A tyrosine in a loop of YceD, the large ribosomal RNA subunit accumulation protein from Alcaligenaceae, sat among side chains from all three helices of a 72-residue minibinder. Nothing here was assayed: the structures and all effects on binding were computed predictions.

Target sequence: MQPTQYLLDTAAFTRNGEVFAAQSPIFDFKRALEGLPAQKDQSLSWSMQGSVDTAGQEFLTITLTGFVVLTCQRCMQDFDYPIDAKNQVLVVDNELELDIDADDPDAIERILGAVQLNALDLVEDELILSLPYVPRHTECPHLPEALAVQDEEAEDEKPNPFAVLSQLKKS

Starting binder: PSLAEIAALWDEAEERQKGWARRYLPSKSAQRRYRRMFRALKEEYPRAAESGALPRRVYLRTALYLLRRFAQ

Backbone model:
Amino acid sequence: MQPTQYLLDTAAFTRNGEVFAAQSPIFDFKRALEGLPAQKDQSLSWSMQGSVDTAGQEFLTITLTGFVVLTCQRCMQDFDYPIDAKNQVLVVDNELELDIDADDPDAIERILGAVQLNALDLVEDELILSLPYVPRHTECPHLPEALAVQDEEAEDEKPNPFAVLSQLKKS
Amino acid sequence: PSLAEIAALWDEAEERQKGWARRYLPSKSAQRRYRRMFRALKEEYPRAAESGALPRRVYLRTALYLLRRFAQ
Repeated sequence: MQPTQYLLDTAAFTRNGEVFAAQSPIFDFKRALEGLPAQKDQSLSWSMQGSVDTAGQEFLTITLTGFVVLTCQRCMQDFDYPIDAKNQVLVVDNELELDIDADDPDAIERILGAVQLNALDLVEDELILSLPYVPRHTECPHLPEALAVQDEEAEDEKPNPFAVLSQLKKS
Repeated sequence: PSLAEIAALWDEAEERQKGWARRYLPSKSAQRRYRRMFRALKEEYPRAAESGALPRRVYLRTALYLLRRFAQ
């Protein structure tokens, strides 16, 4: 459980255009660390900003920067994977609205508003979503002999056959 | 293993990912986004392996890695 200092009233936060920013030790993000290698003592910097558009829709914008230690699946060495993520979500006031446009991959993500939303939990969701399923260095410093020929062919000359991996590296 | 056998390991990895997401991403919208991201992998990796752009051993190794990552 996180300290109560991260609790916000989503309606007030969005209508007042509030901003909350913090640095949190990586170990505050216990869900995100499940299945990952050991972490250093790093912190992640994050922010949350509320806003309302001209139609009265309420938004939270999340930013997250830092790094997470992941195991490169090309060379099998741990490395500092950079995190530079930004996402915006629409705050809705009942659970039925969560399913609007749920099958549209281009539709804005919706979350349920609350009088005590834990901002750190929402940031942690974004952290999880920003991690690649199959992490790889941009340029591996050391390759095992068994991998060298294949990765040279895959990395240097062609469109990346791991298009999904490129999508996952956006964070 | 054959390409079909490796694809079955990816199917199992997908089932583990779904269970992991239900445990660790309580938001339905986050779960849908995470599942879409996995489905994109399952569209690209078999295609790349069949075309020869991705070696079969990497296709297998990646499945085994995903099974471990989502073993809970």

That tyrosine was the target's Tyr133. The site also included hydrophobic Ile128 and Leu129 and acidic Glu109, Asp125 and Glu126. Residues numbered above 72 belong to the target, and lower numbers to the binder unless stated otherwise. Each step modified the reference, meaning the best design so far.

Step 1 was A53L+L54I, in a binder loop where Ala53 had no lasting contact and Leu54 grazed Phe162. Predicted affinity was essentially unchanged, so the starting design remained the reference. Ile54 rested against Pro161 and Phe162, and Leu53 brushed Pro161, but this extra hydrophobic contact apparently added little.

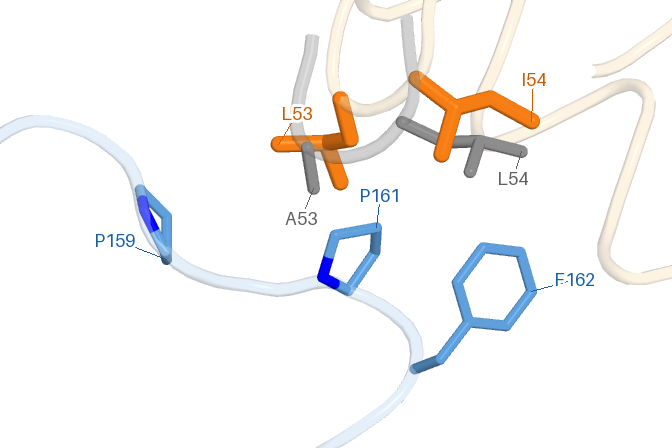
A53L+L54I near target Pro159, Pro161 and Phe162, with old side chains gray, new ones orange and target residues blue. The close-ups each come from a single predicted structure, whose polar contacts are dashed; the description keeps to bonds found in a majority of the models.

Step 2, F38M+Y45I+A53L, combined the same Ala53 replacement with two in helix 2, where Phe38 lay against Tyr133 and Tyr45 against Phe162. The variant was predicted to bind far more weakly. It could not be placed reliably on the target; losing two aromatic rings may have removed important packing.

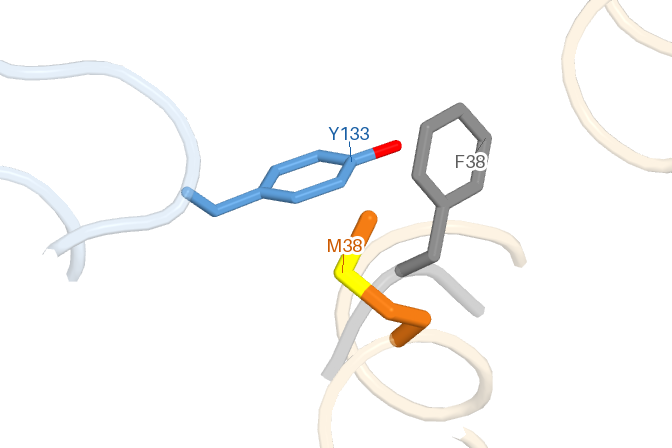
F38M beside target Tyr133.

Step 3 made K18R+M37Q. Lys18 in helix 1 had no stable partner, while Met37 in helix 2 touched Tyr133 and Leu168. Predicted affinity was higher, and this became the reference. Gln37 stayed against Tyr133 and hydrogen-bonded to the Leu129 backbone, and Lys28 gained a salt bridge to Asp99. An amide can satisfy a backbone polar group as methionine cannot, which plausibly helped, though an indirect contribution from the still unpartnered Arg18 could not be excluded.

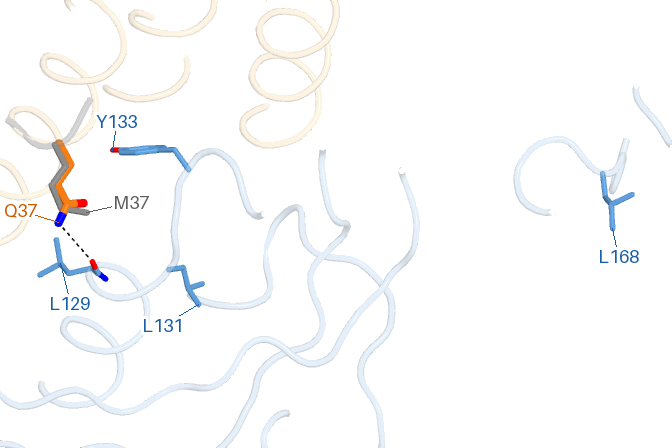
M37Q with target Leu129, Leu131, Tyr133 and Leu168.

In step 4, L41K+Y65E replaced a helix 2 leucine lying on Tyr133 and Val134 and a helix 3 tyrosine lying on Gln73 and Pro135. Predicted affinity was much lower, and no dependable binding geometry emerged. Placing charges against this largely nonpolar stretch was probably costly.

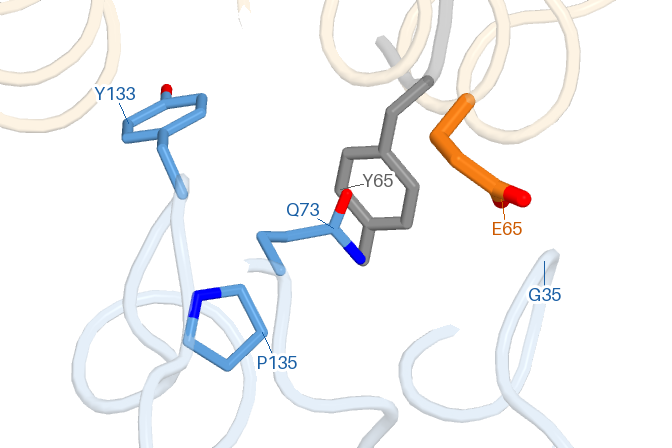
Y65E with target Gly35, Gln73, Tyr133 and Pro135.

Step 5 tried S27F+R33Y. Ser27, in the loop before helix 2, skimmed Asp125; Arg33, within that helix, formed salt bridges with Glu109 and Glu126 and touched Leu129. This pair was predicted to bind much more weakly. The complex was too uncertain to interpret, but lost charge pairing or a crowded loop could have been responsible.

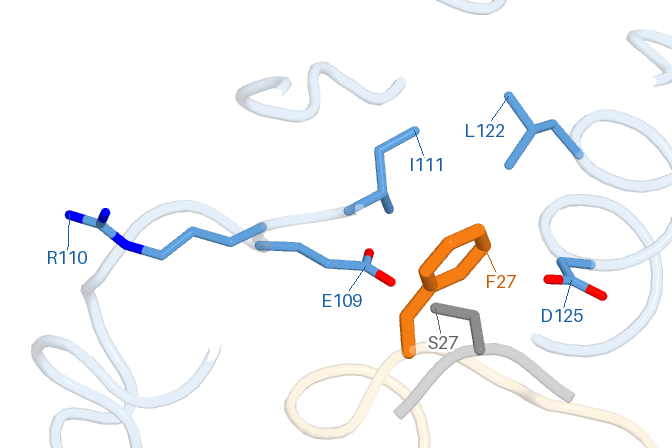
S27F with target Glu109, Arg110, Ile111, Leu122 and Asp125.

Step 6 was Y24N+K28P+Y34H. Tyr24, ending helix 1, contacted the target's Arg31 and Glu34. In helix 2, Lys28 paired with Asp99, and Tyr34 covered Ile128, Leu129 and Tyr133. Predicted affinity came out far lower. The binder shifted: Asn24 kept only the target's Arg31, His34 gained a hydrogen bond to Tyr133 but left Ile128, and positions 28 and 32 lost their Asp99 salt bridges. Those losses likely outweighed the new bond.

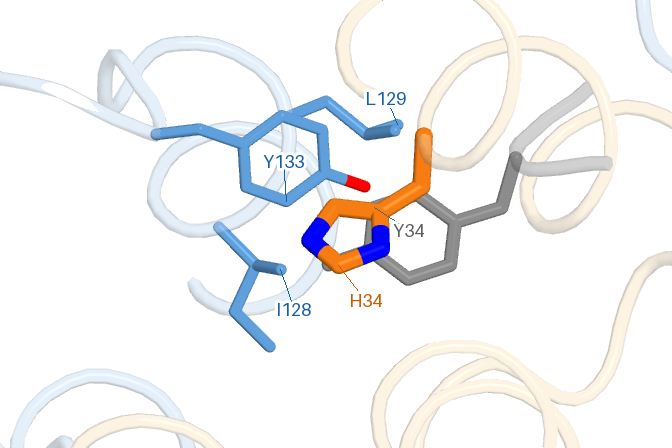
Y34H with target Ile128, Leu129 and Tyr133.

Step 7, L25K+K28R+L41F, changed the loop leucine resting on Asp125 and Ile128, the lysine paired with Asp99, and the leucine on Tyr133 and Val134. The design was predicted to bind far more weakly, with no trustworthy placement. Lysine may have suited Ile128 poorly, or phenylalanine may have been too bulky at 41.

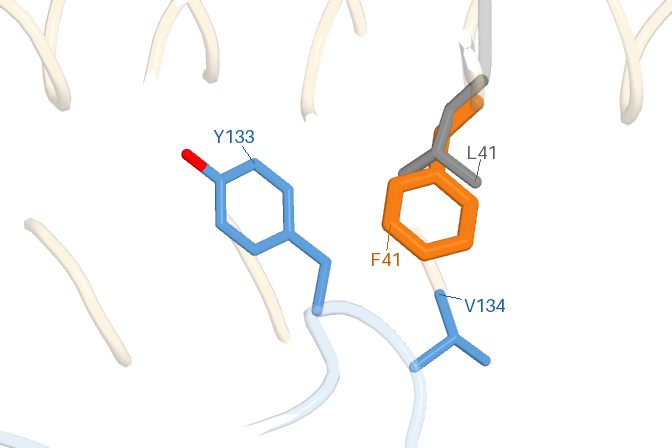
L41F beside target Tyr133 and Val134.

Step 8 introduced Y24E+K28L+R33P. Tyr24 had met the target's Arg31 and Glu34, Lys28 had bridged to Asp99, and Arg33 to Glu109 and Glu126. Predicted affinity was much lower, and the binding mode was unresolved. The replacements removed positive charges facing acidic residues, and proline probably disrupted helix 2 as well.

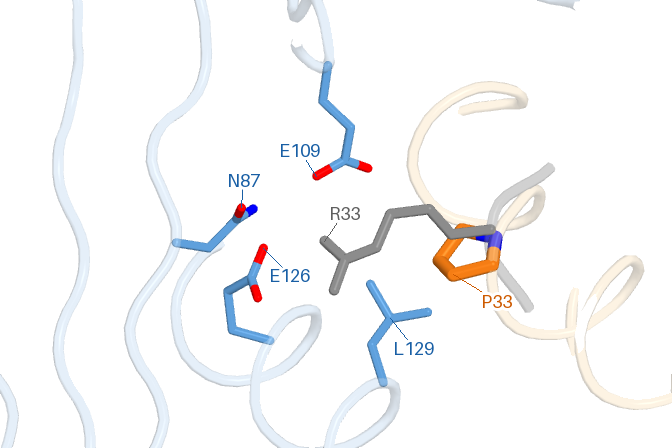
R33P, overlaid on the reference's pose, with target Asn87, Glu109, Glu126 and Leu129.

Step 9 was Y24N+P26K+Y34K. Tyr24 still lay against the target's Arg31 and Glu34, loop residue Pro26 lightly touched the target's Arg31 and Asp125, and Tyr34 covered Ile128, Leu129 and Tyr133. The variant was predicted to bind more tightly and became the reference.

In a shifted pose, Lys34 hydrogen-bonded to the backbones of Ile128 and Leu131 while retaining Leu129 and Tyr133. Lys26 formed a salt bridge with Asp121, the backbone at 26 and 27 bonded to Asp125, and Asn24 kept its backbone bond to the target's Arg31. Since Y24N also appeared in step 6, the lysines or the retained Lys28 probably made the difference.

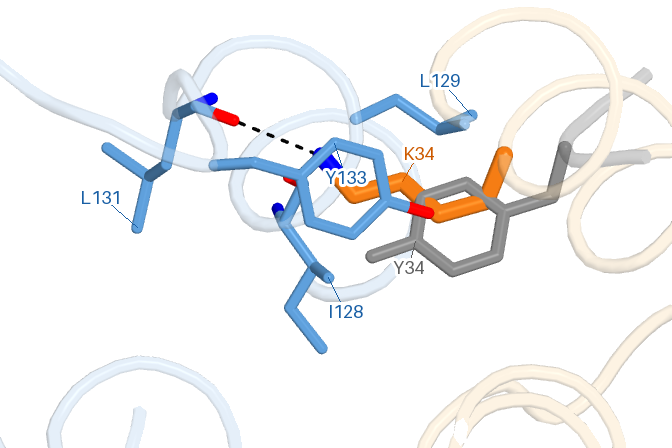
Y34K with target Ile128, Leu129, Leu131 and Tyr133.

Step 10, A8G+A48R+Y65R, altered two helical alanines without regular target contact and the tyrosine touching Gln73. Predicted affinity was higher, and all three replacements were carried forward. Arg65 hydrogen-bonded to Gln73 and the Tyr133 backbone, Arg48 grazed Glu152, and Gly8 remained unengaged. A long hydrogen-bond donor may suit position 65 better than tyrosine or glutamate, although it was never tested alone.

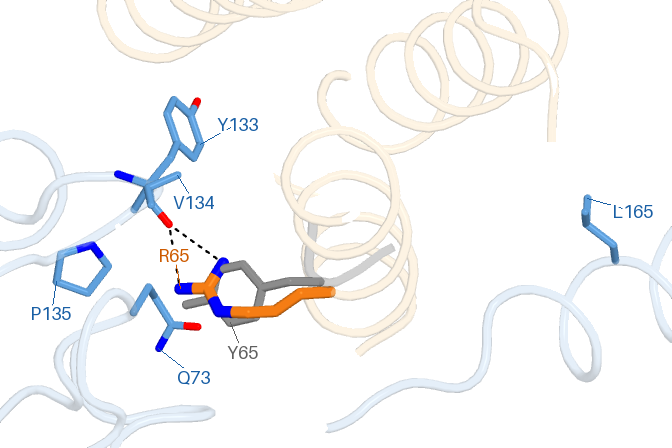
Y65R with target Gln73, Tyr133, Val134, Pro135 and Leu165.

In step 11, L25K+L41E replaced the leucine on Asp125 and Ile128 and the one on Tyr133 and Val134. The result was predicted to bind far more weakly and had no convincing pose. Both positions had traded hydrophobic packing for a charge, presumably at a cost in desolvation.

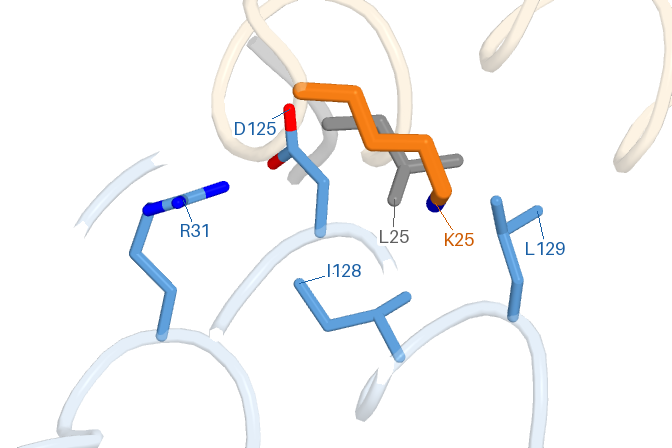
L25K with target Arg31, Asp125, Ile128 and Leu129.

Step 12 made S27I+R32Q+R57W. Ser27 bonded through its backbone to Asp125; Arg32 in helix 2 engaged Leu98, Asp99 and Ala102; Arg57 in helix 3 paired with Asp151. Predicted affinity stayed about level, leaving the reference in place. Ile27 kept the backbone bond and reached Leu122, Gln32 only brushed Ala102, and Trp57 leaned on Gln150. New packing may have offset the lost salt bridges.

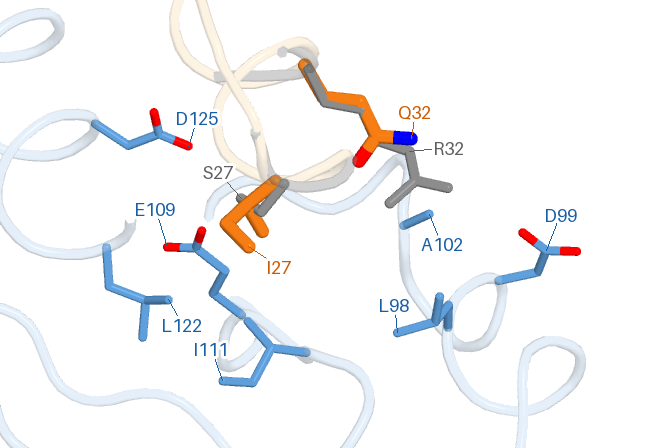
S27I+R32Q with target Leu98, Asp99, Ala102, Leu122 and Asp125.

Step 13, S27A+R32K+L41A, revisited that serine and Arg32, along with the leucine on Tyr133 and Val134. Predicted affinity was far lower. The binder moved, Ala41 made no lasting contact, Lys32 paired with Asp103 instead of Asp99, and Arg65 lost its bond to Gln73, while Ala27 still held Asp125. As step 12 had tolerated changes at 27 and 32, shortening Leu41 was the likeliest cause.

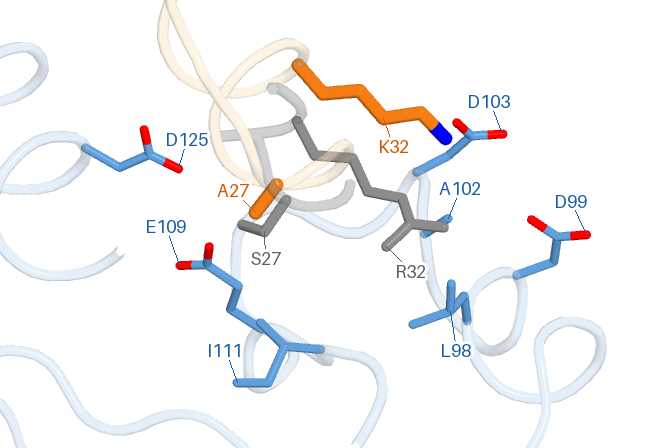
S27A+R32K with target Leu98, Asp99, Ala102, Asp103 and Asp125.

Step 14 tried K34H+L64N. Lys34 had bonded to the Ile128 and Leu131 backbones, whereas Leu64 in helix 3 had no consistent target partner. The variant was predicted to bind much more weakly. His34 hydrogen-bonded to Tyr133 but missed both backbone groups, and Gln17 lost its bond to Tyr133. Histidine seemed too short, though Asn64 might also have destabilized the binder.

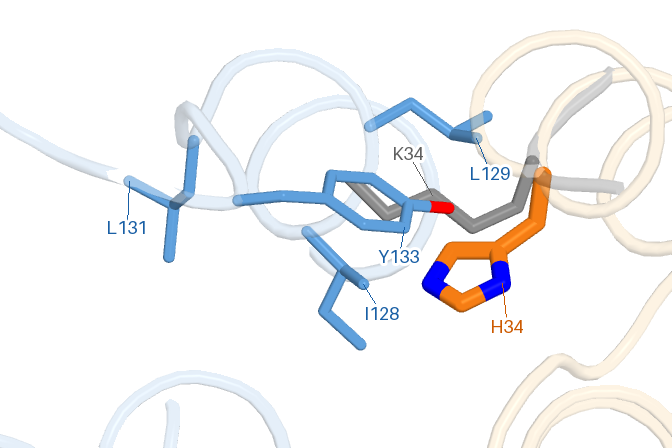
K34H with target Ile128, Leu129, Leu131 and Tyr133.

Step 15, S29E+K34R+F38I, lay entirely in helix 2, changing the serine against Glu109, that same lysine, and the phenylalanine on Tyr133. Predicted affinity was far lower. In an altered pose, Arg34 bonded to Leu131 and Tyr133 but not Ile128, Glu29 sat against Glu109, and Ile38 still touched Tyr133. Charge repulsion, the missing bond and the lost ring could each have contributed.

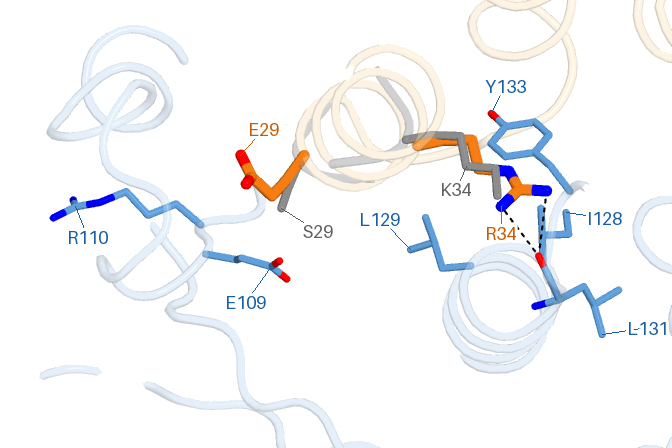
S29E+K34R with target Glu109, Arg110, Ile128, Leu129, Leu131 and Tyr133.

The best design overall was the step 10 reference, carrying A8G+K18R+Y24N+P26K+Y34K+M37Q+A48R+Y65R. It was predicted to bind far more tightly than the start, with a confidently modelled interface.

Final binder: PSLAEIAGLWDEAEERQRGWARRNLKSKSAQRRKRRQFRALKEEYPRRAESGALPRRVYLRTALRLLRRFAQ

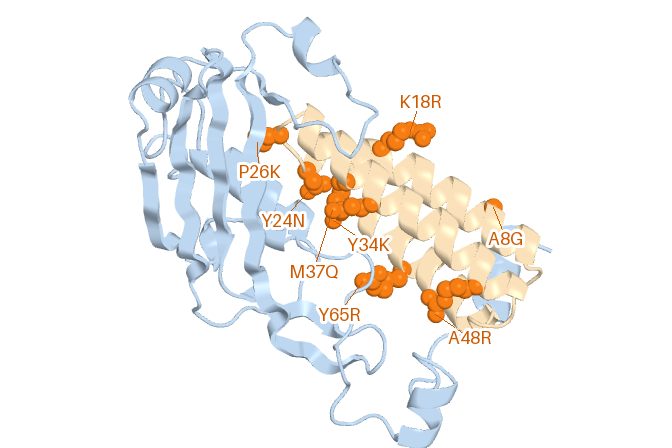
The final complex, with the target pale blue, the binder pale orange and side chains that differ from the start as orange spheres.

The predictions favored surrounding the target's Tyr133 with hydrophobic Phe38, Leu41, Leu66 and Phe70, plus a hydrogen bond from Gln17. They also favored long donors reaching the target backbone from Ile128 to Tyr133: lysine at 34, glutamine at 37 and arginine at 65. Nearby, Leu25 covered Ile128, the loop backbone held Asp125, and Lys26, Lys28 and Arg33 faced acidic residues, while the side chains at 27, 32 and 57 appeared more negotiable.

Because replacements always came in groups, these preferences remained inferences. With that caveat, the predictions argued against charging or resizing Leu41, putting lysine at 25, removing Arg33 or the Phe38 ring, using histidine or arginine at 34, and adding prolines to helix 2 or acids opposite the target's acidic patch.